# Side-chain changes in a minibinder against the SUEL-type lectin domain of beta-galactosidase 14

The target was the SUEL-type lectin domain of Arabidopsis thaliana beta-galactosidase 14.

Target sequence: KDMRLKAVMRCPPEKQMVEVQFASFGDPTGTCGNFTMGKCSASKSKEVVEKECLGRNYCSIVVARETFGDKGCPEIVKTLAVQVKCE

Starting binder sequence: GKKAYVLIDKEEKTVGYELYVGGIEARKLFPDLKTEEEFKKAVKEIAEEALKAIASHGLEEEFKDLVEELKKIL

Backbone model:
């Protein structure tokens, strides 16, 4: 029904996501362990990921502007970068 | 455990990578890309970023086959 791309975050068995270390829907640069937020990051990016993922072994986030309530930088293709700690 | 995974889906025009190491789960995704130009650019970008992530964590040998495949993209 909803065919939009989903970012699935998953910890190993018996562990949960305890900290969102980085989240940006926009124009993040860098790579795992070294992500940097760009100018076009949706301001609610971290809050959205925290609400969906903290305390869970598994979460799913639709990667779309409506998920993040985002209207900025309409001319770029936004990407999602997420980094979470599992414990 | 450790995981490294690269997604390149030409039909859906989606690209990304996932890395799990040292208790950290990280993922980057380009969603529904609209043009072939955007898709090709994103593929190159994801390949470069995944290689850098693997290298910065010292995992080139552990994921040797993936590293070799990513280098063919570049």
């Amino acid at each position: 029904k909803d065919m939009r791309l989903k970012a699935v975050m998953r910890c190993p068995p018996e562990k949960q996501m305890v900290e969102v270390q980085f989240a940006s829907f926009g124009d993040p640069t860098g790579t795992c362990g070294n992500f940097t937020m760009g100018k076009c990051s949706a301001s609610k990016s971290k809050e959205v990921v925290e609400k969906e993922c903290l305390g869970r072994n598994y979460c799913s986030i639709v990667v779309a502007r409506e998920t993040f309530g985002d209207k900025g930088c309409p001319e770029i293709v936004k990407t999602l970068a997420v980094q979470v700690k599992c414990e | 455990g450790k995981k490294a995974y690269v997604l390149i889906d030409k039909e859906e025009k989606t690209v990304g990578y996932e890395l799990y190491v040292g208790g950290i789960e990280a993922r980057k995704l380009f969603p529904d890309l609209k043009t072939e130009e955007e898709f090709k650019k994103a593929v190159k970008e994801i390949a470069e970023e995944a290689l850098k992530a693997i290298a910065s964590h010292g995992l080139e040998e552990e994921f040797k086959d993936l590293v070799e495949e990513l280098k063919k993209i570049l």

All structures and binding outcomes were predicted by computation, and none was measured.

## T14→E/E25→Y

The first candidate, T14→E/E25→Y, left computed binding about level. On the binder's second strand, E14 lay against target L5 as threonine had. On the third strand, Y25 kept glutamate's packing on target M9 and V84 and its backbone hydrogen bond with V84. These preserved contacts may explain the tolerance. The starting design was retained.

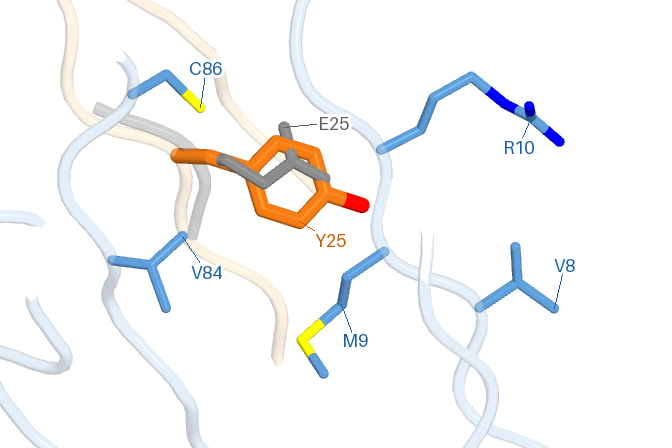
Binder E25→Y beside target V8, M9, R10, V84 and C86, with the old side chain gray, the new one orange and target residues blue. Here and below, any dashes link polar atoms that lie close in one sampled model; the text counts only contacts that most of the models share.

## L7→Y

With L7→Y, the modelled interaction got stronger. Neither residue at this first-strand position touched the target steadily, so the benefit was probably indirect. Binder K28 gained packing on target F35 and T79, and binder L29 on target L80, while several contacts with target T31 disappeared. This candidate became the best design so far.

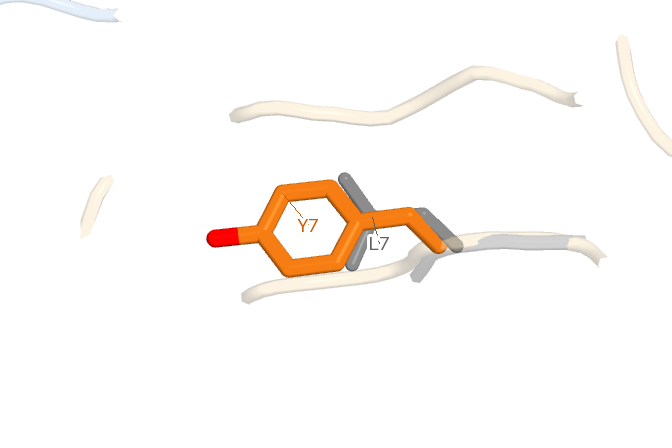
Binder L7→Y, with no target residue near enough to be drawn.

## R27→V

The predicted effect of R27→V was slightly negative, and the candidate was set aside. Valine preserved the third strand's backbone bond with target V82 and its packing on target M9. It lacked arginine's contact with target A7 and hydrogen bond to the target V8 backbone, plausibly a small cost of a shorter, nonpolar side chain.

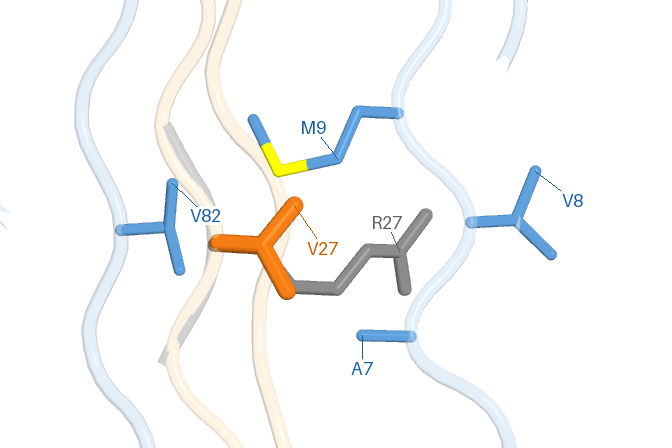
Binder R27→V with target A7, V8, M9 and V82.

## H57→Y

H57→Y made little difference to computed binding and was not kept. At this position in the binder's first helix, tyrosine rested on target C32 just as histidine had, suggesting that either ring could be accommodated.

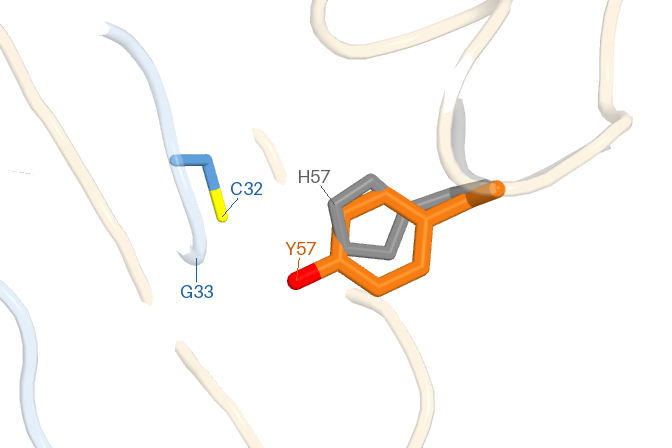
Binder H57→Y near target C32 and G33.

## F30→Y/H57→Y

Combining F30→Y/H57→Y had a roughly neutral predicted effect. Binder Y30, on the third strand, retained phenylalanine's contacts with target V77 and T79, and binder Y57 still met target C32. Salt bridges appeared from binder E11 and E12 to target K1 without a net benefit. The best design so far was unchanged.

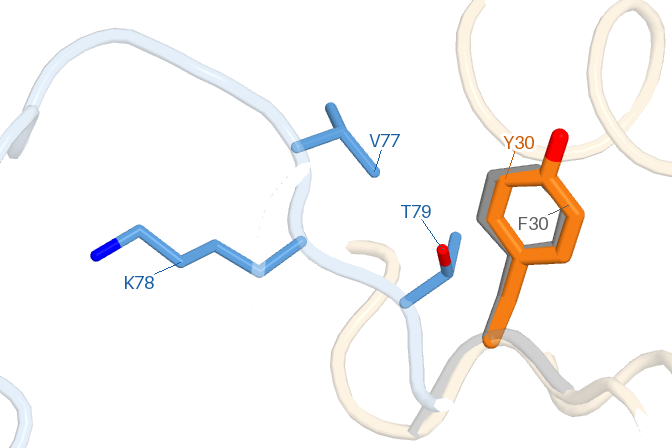
Binder F30→Y beside target V77, K78 and T79.

## E25→N/R27→S

Computed binding went down sharply with E25→N/R27→S, and the pair was dropped. Both third-strand positions kept their backbone pairing. However, N25 gave up packing on target M9, R10 and V84 for a hydrogen bond to the R10 backbone, and S27 lost arginine's contacts with target A7, V8 and M9. The short polar side chains probably left this largely hydrophobic patch poorly covered.

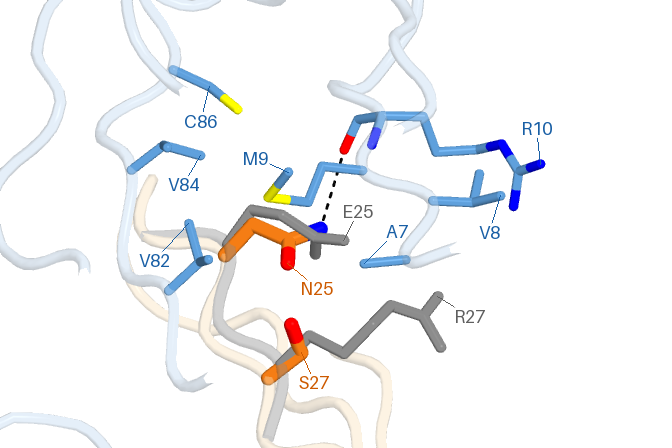
Binder E25→N/R27→S with target A7, V8, M9, R10, V82 and V84.

## F30→Q

F30→Q weakened the modelled interaction and was discarded. Glutamine still touched target V77 and T79, and added hydrogen bonds to T79 and the V77 backbone. Nearby, binder K28 lost its bond to the target P28 backbone and its packing on target A81. The new polar contacts apparently could not replace an aromatic ring, perhaps because they competed with water.

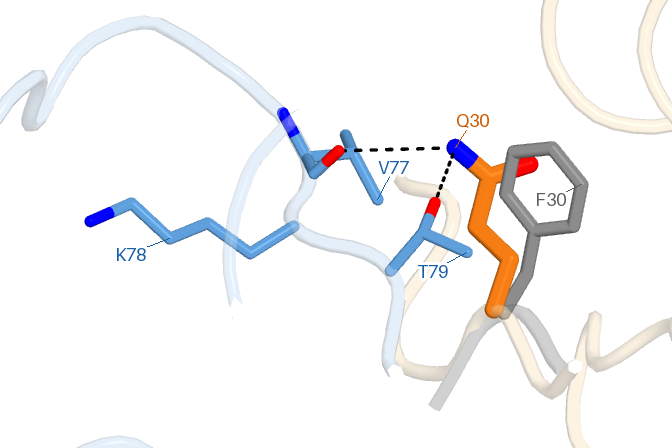
Binder F30→Q alongside target V77, K78 and T79.

## G23→V/E25→Y

For G23→V/E25→Y, the predicted effect was strongly negative, and neither change was kept. In the loop before the third strand, V23 maintained the backbone bond with target C86 and touched target K85, which binder I24 ceased to contact. Y25 preserved glutamate's packing and added a bond to the target V8 backbone. Since Y25 had been tolerated earlier, valine was the likelier cause, possibly by straining a turn suited to glycine, but it was not tested alone.

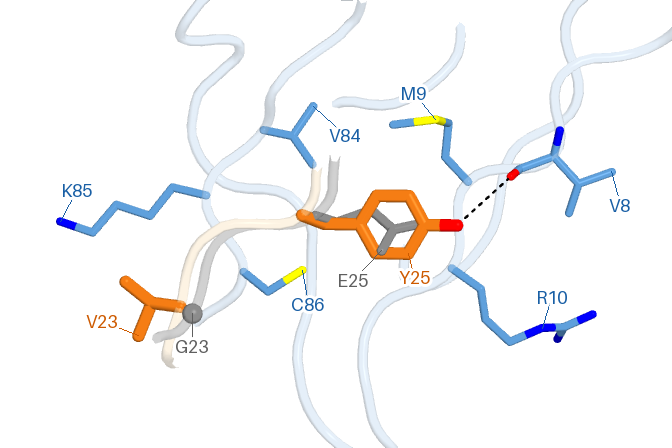
Binder G23→V/E25→Y with target V8, M9, R10, V84, K85 and C86.

## E25→F

After E25→F, the modelled interaction was about as strong as before, so glutamate stayed. Phenylalanine lost contact with target R10 but kept the packing on target M9 and V84 and the backbone bond with V84. A negative charge therefore seemed unnecessary here.

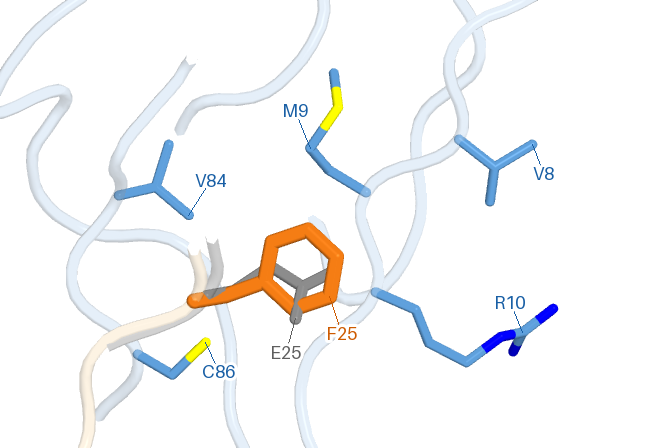
Binder E25→F near target V8, M9, R10, V84 and C86.

## R27→A/K28→I

R27→A/K28→I sent computed binding far down and was rejected. The binder could no longer be placed reliably, leaving its new contacts unknown. Previously, R27 had reached target A7, V8 and M9, while its strand neighbour K28 had bonded to the target P28 backbone and lain against target F35, T79 and A81. Removing both long side chains may have undermined the strand, though their separate effects were unresolved.

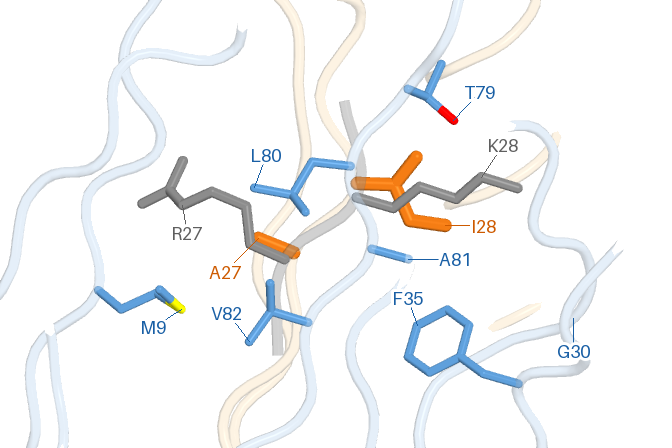
Binder R27→A/K28→I with target M9, G30, F35, T79, L80, A81 and V82.

## E25→N

On its own, E25→N had a negative predicted effect and was not adopted. Asparagine kept the target M9 contact and the backbone pairing, and bonded to the target R10 backbone, but no longer packed against target R10 or V84. Glutamate, tyrosine and phenylalanine had all covered target V84, suggesting that this packing mattered.

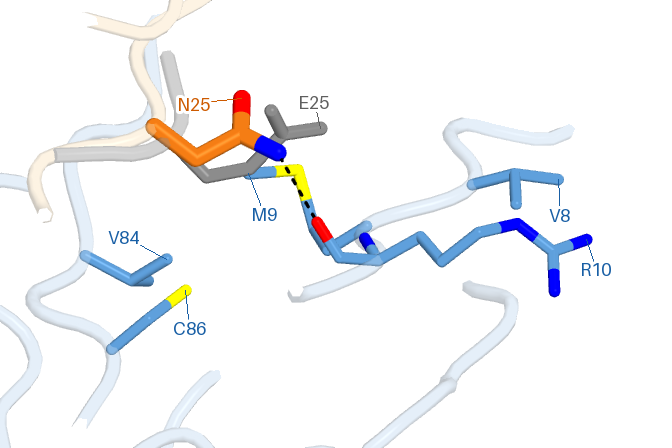
Binder E25→N beside target V8, M9, R10, V84 and C86.

## E25→H/L33→F

The modelled interaction became much weaker with E25→H/L33→F, which was also dropped. Like asparagine, H25 bonded to the target R10 backbone while losing packing on target R10 and V84. Binder loop residue 33 only grazed target V77 before and after. This pattern fitted a role for the V84 packing, although a cost from F33 could not be excluded.

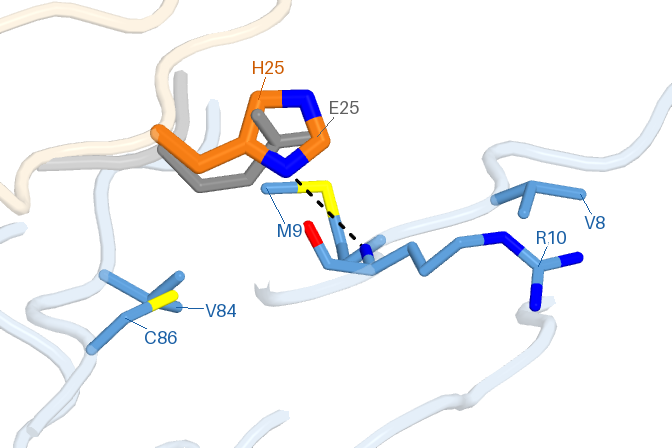
Binder E25→H with target V8, M9, R10, V84 and C86.

## F30→L/P31→S

F30→L/P31→S had a large negative predicted effect and was not retained. No dependable binding arrangement emerged. F30 had covered target V77 and T79, and P31, just beyond the third strand, had touched target V63. Loss of the aromatic surface, of proline's rigidity, or of both could have been responsible.

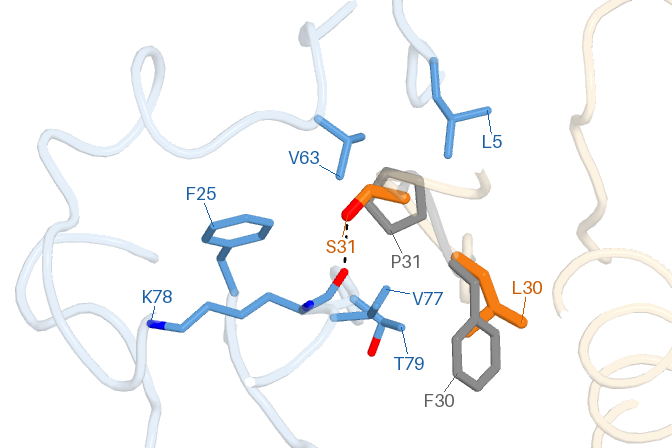
Binder F30→L/P31→S with target L5, F25, V63, V77, K78 and T79.

## Y20→F/G23→F

With Y20→F/G23→F, computed binding dropped steeply, and the best design so far stood. The binder's position on the target became uncertain. Before the change, second-strand Y20 had packed against target P12 and C86, and G23 had made a backbone bond with C86. Crowding at the glycine would agree with the valine candidate, but removal of the tyrosine hydroxyl might also have contributed.

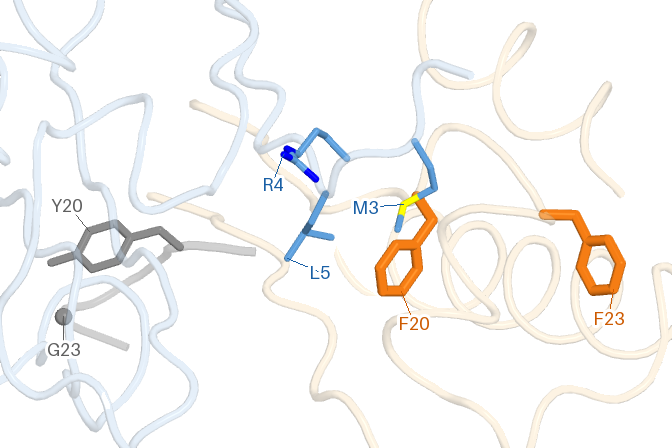
Binder Y20→F/G23→F near target M3, R4 and L5, with the old binder laid onto the new pose.

## T14→E/R27→V

T14→E/R27→V made the modelled interaction slightly stronger and joined Y7 in the best design so far. E14 kept the contact with target L5. V27 lost arginine's contacts with target A7 and V8, but packed on target M9 and V82 with its backbone bond intact. Because R27→V alone had been slightly unfavorable, E14 appeared to help in this combination, although its unchanged contact did not explain how.

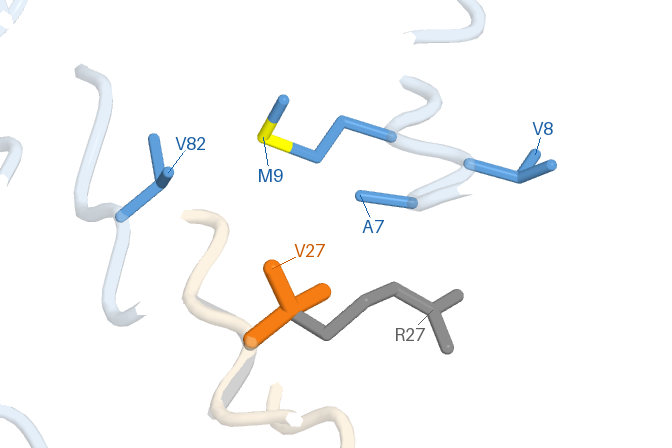
Binder R27→V beside target A7, V8, M9 and V82.

## H57→S

Computed binding held roughly steady with H57→S, and histidine was retained. The small serine made no lasting contact with target C32, while binder K28 regained packing on target F35. The ring at this helix position thus seemed dispensable.

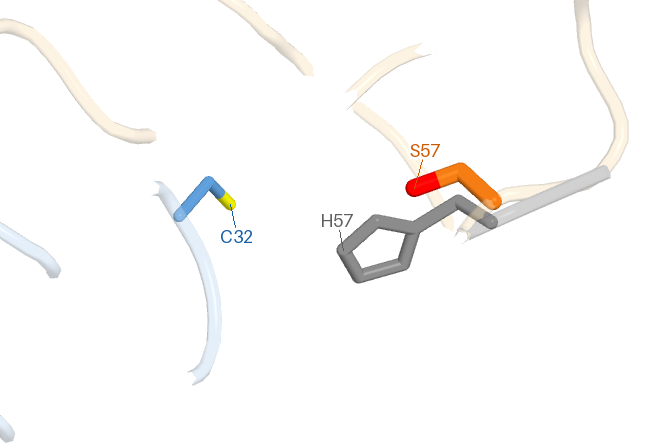
Binder H57→S near target C32.

## G1→M/F30→Y

The predicted effect of G1→M/F30→Y was slightly positive, and both changes were carried forward. At the binder's N terminus, methionine reached target P12, where glycine had made no steady contact. Y30 stayed on target T79 but left V77, and binder K28 lost its bond to the target P28 backbone. Y30 had appeared in a neutral pair earlier, so the hydrophobic M1 contact was a plausible source of the gain, but it was not isolated.

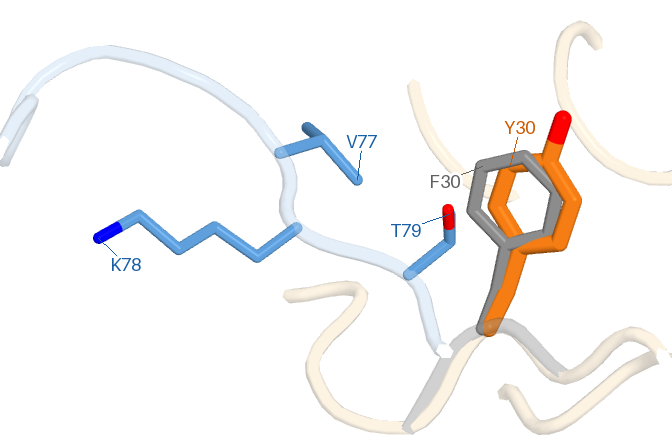
Binder F30→Y with target V77, K78 and T79.

## The final design and what the predictions favored

The best design overall carried G1→M/L7→Y/T14→E/R27→V/F30→Y. Its modelled interaction was much stronger than that of the starting design, and its interface was predicted with confidence.

Final binder sequence: MKKAYVYIDKEEKEVGYELYVGGIEAVKLYPDLKTEEEFKKAVKEIAEEALKAIASHGLEEEFKDLVEELKKIL

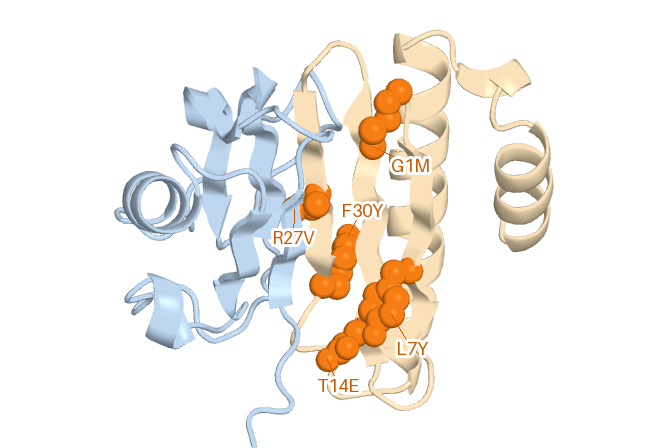
The final complex, with the target pale blue, the binder pale orange and side chains that differ from the start as orange spheres.

The predictions favored a binder that paired with the target's C-terminal strand, through backbone bonds from binder positions 23, 25, 27 and 29 to target C86, V84, V82 and L80. Side chains mattered even when this pairing held. Binder position 25 did best with a residue covering target M9 and V84, such as glutamate, phenylalanine or tyrosine. Position 27 suited arginine, or valine together with E14, against target M9, and position 30 suited an aromatic ring against target T79. Tyrosine was preferred to leucine at position 7, outside the direct interface, whereas position 57 was permissive.

Binder Y20 on target P12 and C86, K28 on target T79 and A81, L29 on target L5 and A7, and P31 on target L5 and V63 supplied further packing, though none was varied alone. The predictions disfavored asparagine at 25 and glutamine at 30, despite their added hydrogen bonds. On the evidence of paired changes only, they also argued against histidine at 25, very small residues at 27, and replacing G23, K28 or P31.